# A nanobody against a bacterial GFA family protein

The target is a bacterial GFA family protein, and the surface covered by the nanobody consists of strands bearing exposed tryptophans, a cysteine-rich recess and a rim of loops with several charged residues.

Target sequence: MIRGACLCGAVRLRIEGPLPDPWACHCGQCRKQTGHHLASIEVPRACVAFEGLDAIGRYRASERAERGFCQTCGSTLYWRLDGCETIWIAMGLLDDIEGLHLTRHVHLADKGDYYDIPQTLGVGA

Starting nanobody: QVQLVESGGGVVQAGGSLRLSCAASGSTSGLHMMAWYRQAPGNVRRLVAAIRISFGSTNYEDSVRGRFTISRDNAENTVSLQMNSLKPEDTAIYYCNVSEIDFSRDEPYDSWGQGTQVTVSS

A model of the two together, with the target as the first chain:
Amino acid sequence: MIRGACLCGAVRLRIEGPLPDPWACHCGQCRKQTGHHLASIEVPRACVAFEGLDAIGRYRASERAERGFCQTCGSTLYWRLDGCETIWIAMGLLDDIEGLHLTRHVHLADKGDYYDIPQTLGVGA
Amino acid sequence: QVQLVESGGGVVQAGGSLRLSCAASGSTSGLHMMAWYRQAPGNVRRLVAAIRISFGSTNYEDSVRGRFTISRDNAENTVSLQMNSLKPEDTAIYYCNVSEIDFSRDEPYDSWGQGTQVTVSS
Repeated sequence: MIRGACLCGAVRLRIEGPLPDPWACHCGQCRKQTGHHLASIEVPRACVAFEGLDAIGRYRASERAERGFCQTCGSTLYWRLDGCETIWIAMGLLDDIEGLHLTRHVHLADKGDYYDIPQTLGVGA
Repeated sequence: QVQLVESGGGVVQAGGSLRLSCAASGSTSGLHMMAWYRQAPGNVRRLVAAIRISFGSTNYEDSVRGRFTISRDNAENTVSLQMNSLKPEDTAIYYCNVSEIDFSRDEPYDSWGQGTQVTVSS
């Protein structure tokens, strides 16, 4: 059981089961929503329970996808495609996630010019 | 762009086994799902098995559950389909498929292999 919350604590979540390694999306929408990139993990929707649902804001930058955020503090919560059995949870919400490494970076064509992608020892070590 | 190379098709007797392999190369950073589809003569292309990249969960068509096993080698971006207890009705062209997720788009982005023939004789 992995737990997490937004900055103000109004939105809380629990995730059941092991977590995969995260990925970072550098697309323009993710950059505008977060101020940088969106590092997230894909998990089955059935394995995630949210509390504080009234504090969740939802934004549809695309017709079939939804971006969740805390209406009180602005924390990015998730990205979700309609009808998909999985949901991408923002890494910054999660507690006690030792051993996960941000190894995949996607949509680098839209990446900001102000930073480099770190090269880590042992992506496979 | 993603390039897909399939191998392992052929002719086999009913009750036999085959192993299909598909290697993905090129711009593979956005891959989220790898799958096998098949198309029998006169029919539409249908999902056989799929595996999610991030957590390895699998999905199978009911008619192949327990007989076919999809697996992935992370180091090589390779997906395999082990097909056991083959039946004549498994005869089809088998296609490798990969799907990419782009958070700025409404739909997964699919790439397809050229297909490999599997023929199961009685």

Every structure and binding effect described here was computed, not measured. Numbering is sequential along each chain rather than by an antibody scheme. All mutations were in the binder, and each variant was built from and compared with the running best, initially the starting nanobody.

## CDR3 and the cysteine-rich recess

The first variant combined phenylalanine 55 to leucine with phenylalanine 103 to glycine, and the predicted effect was strongly negative. No reliable complex emerged. In CDR2, Phe55 had covered target Glu42, Val43 and Pro44, while in CDR3, Phe103 had filled a recess lined by target Trp23, Cys25, Cys30, Leu38, Trp79 and Trp88. Glycine would leave that nonpolar space empty.

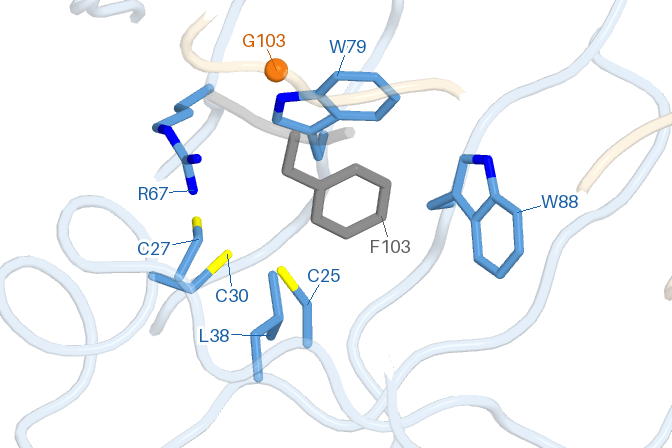
Phenylalanine 103 to glycine near target Cys25, Trp79 and Trp88, with the old side chain gray, the new one orange and target residues blue. Each close-up shows one of several predicted models, with close polar atoms joined by dashes; only those that persist from model to model count as bonds in the text.

Phenylalanine 103 to tryptophan with aspartate 106 to glutamine was predicted to be highly deleterious. The binder's placement became uncertain. Tryptophan may be too bulky for the recess, and glutamine altered a CDR3 residue that had hydrogen-bonded to the backbone of target Glu63 and Arg64.

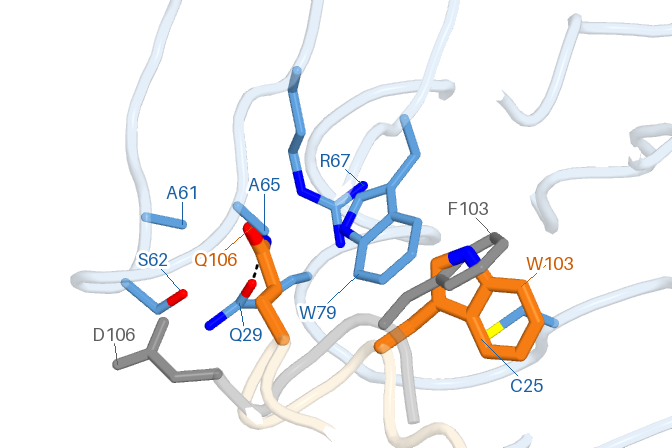
Phenylalanine 103 to tryptophan and aspartate 106 to glutamine, with target Cys25, Ser62, Arg67 and Trp79.

Leucine 31 to isoleucine plus phenylalanine 103 to isoleucine was predicted to destabilize the complex severely. Again there was no dependable binding geometry. In CDR1, Leu31 had made a backbone hydrogen bond to target Arg104. Isoleucine at 103 is nonpolar, but short and branched, and may fit the recess poorly.

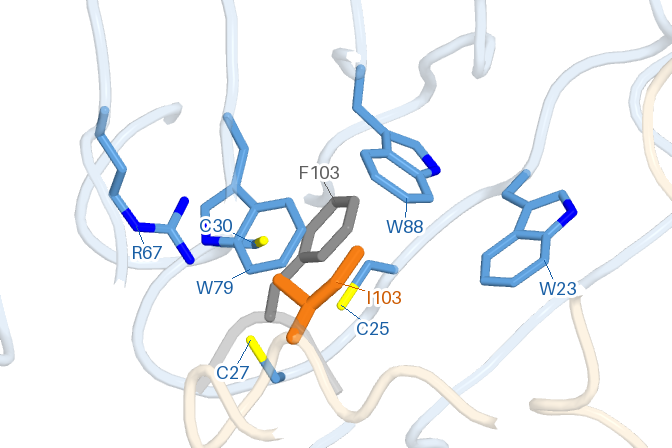
Phenylalanine 103 to isoleucine among target Trp23, Cys25, Trp79 and Trp88.

For threonine 28 to glutamate with phenylalanine 103 to methionine, the predicted effect was positive, and this became the running best. Met103 kept most of the ring's neighbours, perhaps because a flexible thioether adapts well to cysteines and tryptophans. Glu28 in CDR1 formed a backbone-to-backbone hydrogen bond with target His107, where threonine had no steady contact. Binder Asp102 and Asp106 gained hydrogen bonds to target His107 and Ser62, respectively, although CDR1 lost its bonds to target Arg104 and binder Arg52 its salt bridge to target Glu42. Neither mutation was tested alone.

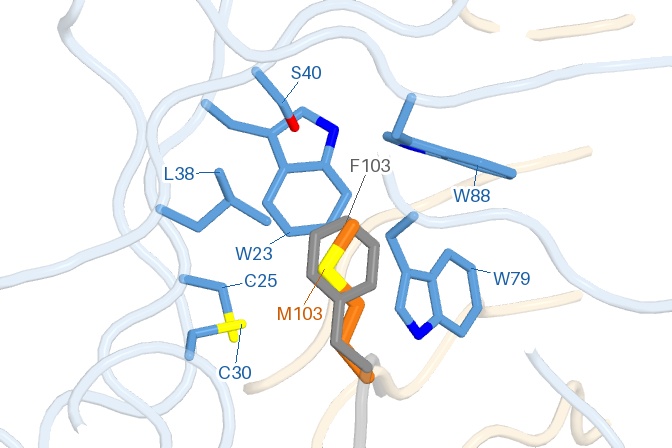
Phenylalanine 103 to methionine among target Cys25, Cys30, Trp79 and Trp88.

## CDR1, CDR2 and the tryptophan face

Histidine 32 to valine together with serine 54 to threonine was predicted to be beneficial, and both were carried forward. His32 had hydrogen-bonded to target Glu42; Val32 instead rested against target Trp23 and Trp88. In CDR2, Thr54 preserved serine's hydrogen bond to target Glu42 and traded contact with target Pro20 for Trp23. Small nonpolar groups plausibly suited these exposed rings. Binder Arg52 also regained its salt bridge to target Glu42.

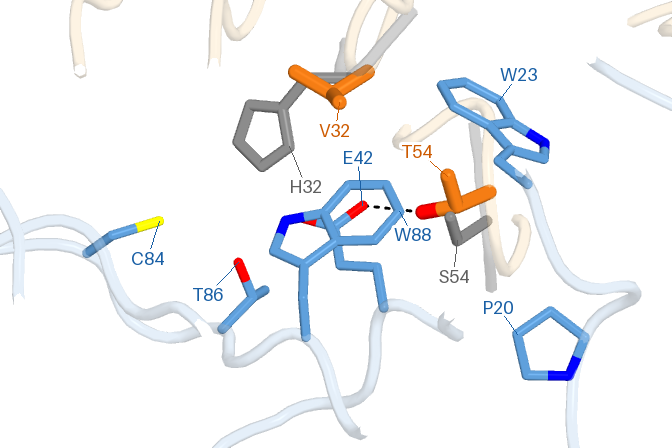
Serine 54 to threonine and histidine 32 to valine beside target Trp23, Glu42 and Trp88.

Glycine 30 to leucine with methionine 103 to phenylalanine had a large negative predicted effect. Leu30 in CDR1 pressed against target Trp23 and Val106, which glycine had only grazed. Phe103 occupied the recess but lacked methionine's backbone hydrogen bonds to target Gln29 and Arg67, and CDR3 lost backbone bonds to target Arg64. Since phenylalanine had been accommodated in the starting design, the leucine may have contributed by shifting the loops.

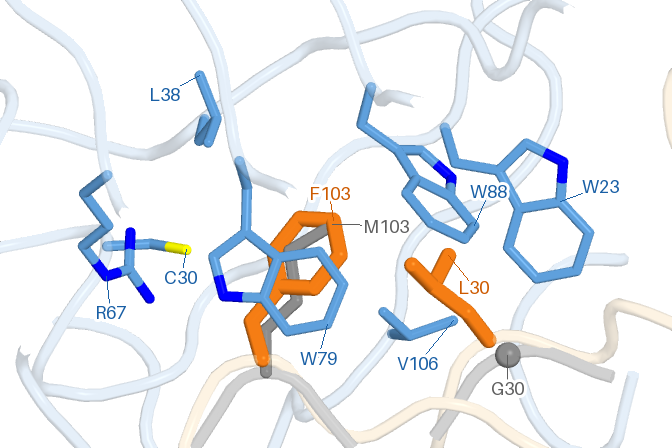
Methionine 103 to phenylalanine and glycine 30 to leucine, with target Trp23, Arg67, Trp79 and Val106.

Leucine 31 to valine and aspartate 102 to tyrosine were together predicted to destabilize the complex. Position 31 remained peripheral. In CDR3, Tyr102 lay against target His107 without aspartate's hydrogen bond, and binder Glu28 lost its backbone bond to the same histidine, suggesting that this edge prefers polar pairing to bulk.

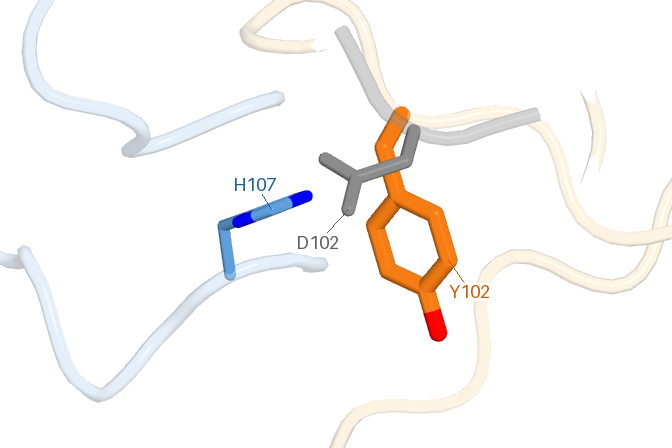
Aspartate 102 to tyrosine beside target His107.

## The recess and its polar rim

Methionine 103 to tryptophan with aspartate 106 to valine was predicted to be strongly deleterious. The complex could not be modelled with confidence. Tryptophan again risked crowding the recess, and valine's side chain could not replace the hydrogen bonds Asp106 now made to target Ser62 and Trp79.

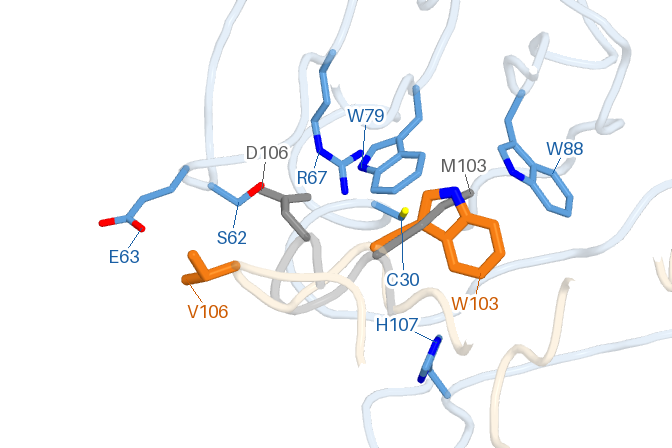
Methionine 103 to tryptophan and aspartate 106 to valine, with target Cys30, Ser62, Trp79 and Trp88.

With arginine 52 to serine and methionine 103 to histidine, the predicted effect was sharply negative. No trustworthy arrangement was found. Serine could not sustain the CDR2 salt bridge to target Glu42, and histidine would place a polar ring in largely nonpolar surroundings.

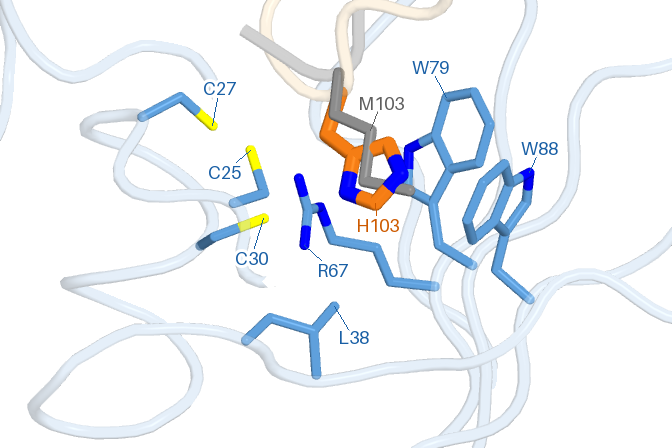
Methionine 103 to histidine among target Cys25, Cys30, Trp79 and Trp88.

Phenylalanine 55 to lysine plus aspartate 106 to glutamate was predicted to destabilize the complex greatly. The binding mode was left unresolved. Lysine removed the ring covering target Val43, Pro44 and Thr86. Glutamate kept the charge at 106, but its extra length may have misplaced the carboxylate relative to target Ser62 and Trp79.

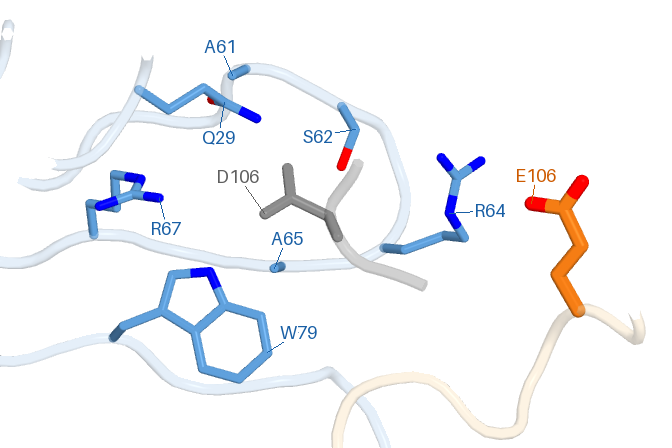
Aspartate 106 to glutamate, with the variant laid onto the earlier design's pose, near target Ser62, Arg64 and Trp79.

Leucine 31 to isoleucine with serine 104 to alanine was predicted to stabilize the complex, giving a new running best. Ile31, like leucine, only skimmed target Trp23. In CDR3, Ala104 retained serine's contact with target Cys27 and backbone hydrogen bond to Gln29, and also reached target His107. A methyl may suit this spot better than a hydroxyl, though the contacts changed too little to explain the gain firmly.

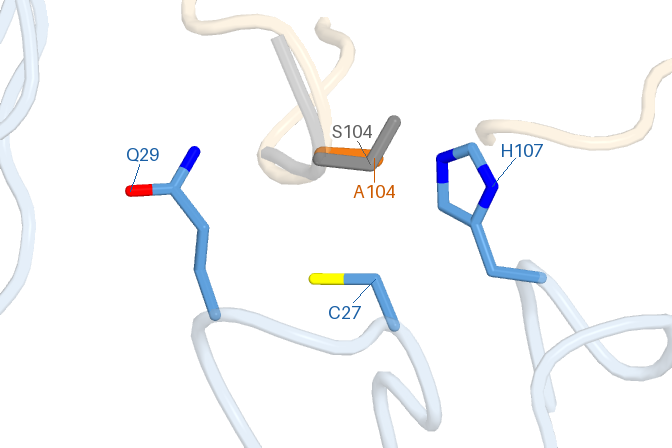
Serine 104 to alanine beside target Cys27, Gln29 and His107.

Threonine 54 to tryptophan with aspartate 106 to methionine had a strongly negative predicted effect. The nanobody found no convincing placement. Thr54 had nestled against target Trp23 and Trp88 while hydrogen-bonding to Glu42, probably leaving little room for an indole. Methionine removed the carboxylate that paired with target Ser62 and Trp79.

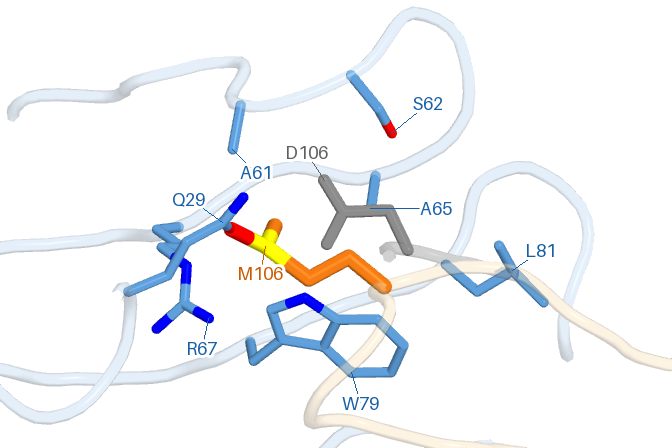
Aspartate 106 to methionine near target Ser62, Ala65 and Trp79.

## CDR2 and the strand around target Glu42

Arginine 52 to leucine with phenylalanine 55 to tyrosine was predicted to be deleterious. Leu52 lost the salt bridge to target Glu42 and made no lasting contact. Tyr55 lay against target Pro18, Pro20 and Pro44, giving up phenylalanine's contacts with target Glu42, Val43 and Thr86. Either change could have loosened CDR2.

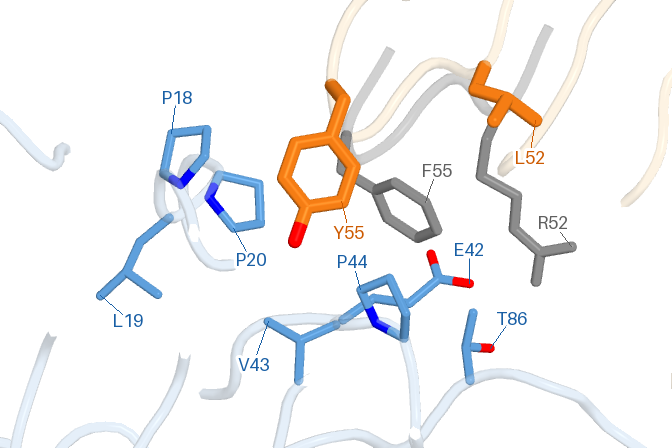
Phenylalanine 55 to tyrosine and arginine 52 to leucine, with target Pro18, Pro20, Glu42 and Pro44.

The predicted effect of phenylalanine 55 to tryptophan with aspartate 102 to asparagine was negative. Trp55 kept phenylalanine's neighbours except target Pro20, and Asn102 still hydrogen-bonded to target His107. These small differences did not clearly explain the result, though ring shape or the lost charge may have mattered.

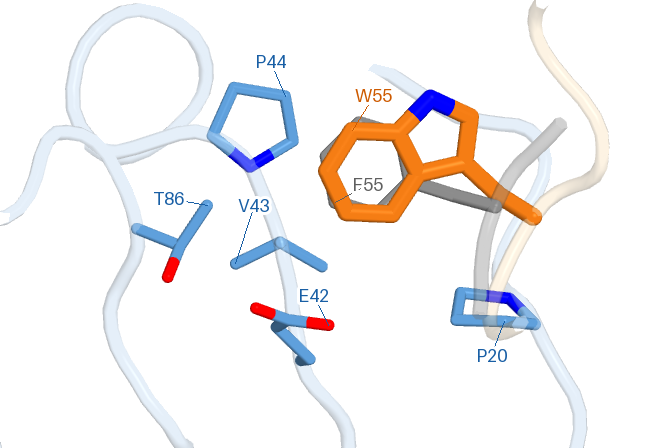
Phenylalanine 55 to tryptophan near target Pro20, Glu42, Val43, Pro44 and Thr86.

Phenylalanine 55 to lysine alongside glutamate 107 to tyrosine was predicted to be highly deleterious. Lys55 merely brushed target Pro18 and Pro44, leaving the mostly nonpolar patch uncovered. In CDR3, Tyr107 stayed against target Arg64 but could not reproduce glutamate's salt bridge.

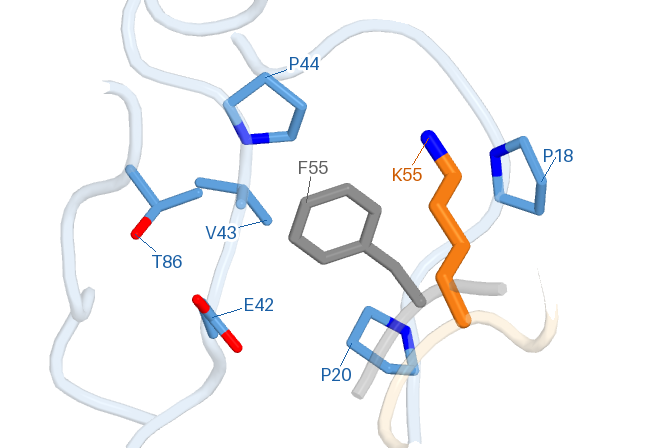
Phenylalanine 55 to lysine near target Pro18, Pro20, Glu42 and Pro44.

## The edges of the interface

Glutamate 28 to leucine with proline 108 to alanine was predicted to destabilize the complex. Leu28 lost the backbone hydrogen bond to target His107, presumably through a shift of CDR1, since leucine has the same backbone groups. In CDR3, Ala108 scarcely reached target Leu81, against which proline had rested.

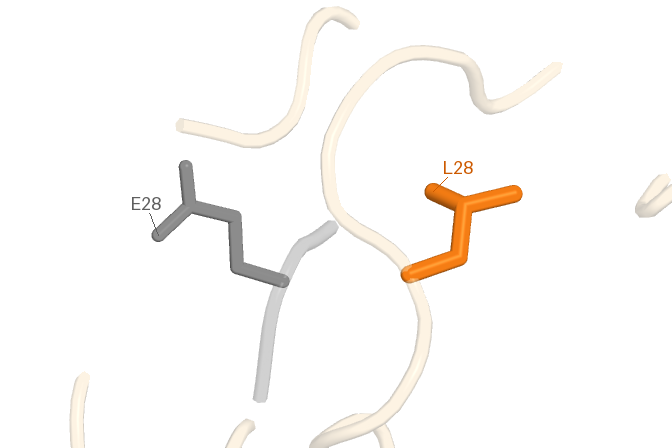
Glutamate 28 to leucine, with the old binder laid onto the new pose and no target residue close enough to be drawn.

For isoleucine 101 to tyrosine with proline 108 to leucine, the predicted effect was negative. In CDR3, Tyr101 kept isoleucine's contact with target Trp79, added target Leu81, Cys84 and Trp88, and hydrogen-bonded to target Thr86. Leu108, however, only grazed target Leu81 and Cys84. Losing proline's fit or rigidity may have outweighed the new contacts, but the two mutations were not separated.

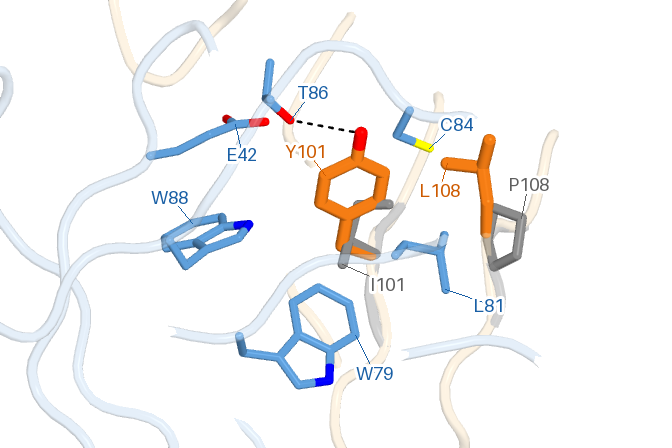
Isoleucine 101 to tyrosine and proline 108 to leucine, with target Trp79, Leu81, Thr86 and Trp88.

## What the target wants from a binder

The best design overall carried Glu28, Ile31, Val32, Thr54, Met103 and Ala104. It was predicted to bind far better than the starting nanobody, with a confidently modelled interface.

Final nanobody: QVQLVESGGGVVQAGGSLRLSCAASGSESGIVMMAWYRQAPGNVRRLVAAIRITFGSTNYEDSVRGRFTISRDNAENTVSLQMNSLKPEDTAIYYCNVSEIDMARDEPYDSWGQGTQVTVSS

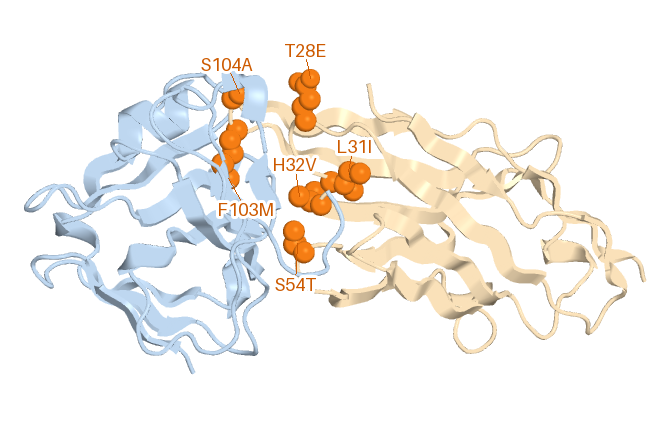
The whole final complex, with the target pale blue, the binder pale orange and side chains that differ from the start as orange spheres.

Because mutations came in pairs, preferences at single positions are inferences. The predictions favor a flexible nonpolar side chain, methionine, at binder position 103, between target Cys25, Cys30, Trp79 and Trp88, with a small alanine at 104. They favor compact Val32 and Thr54 against the exposed tryptophans, Phe55 over the patch around target Pro44, and Pro108 against target Leu81.

Around this core, they favor matched polar partners: binder Arg52 and Thr54 with target Glu42, binder Asp102 and the Glu28 backbone with target His107, binder Asp106 with target Ser62 and Trp79, and binder Glu107 with target Arg64.

They disfavor glycine, isoleucine, histidine or tryptophan at 103, added bulk at 30 or 54, and loss of either salt bridge. Every variant that replaced Phe55, Asp102, Asp106 or Pro108 was predicted to bind less well, even when the replacement was chemically similar.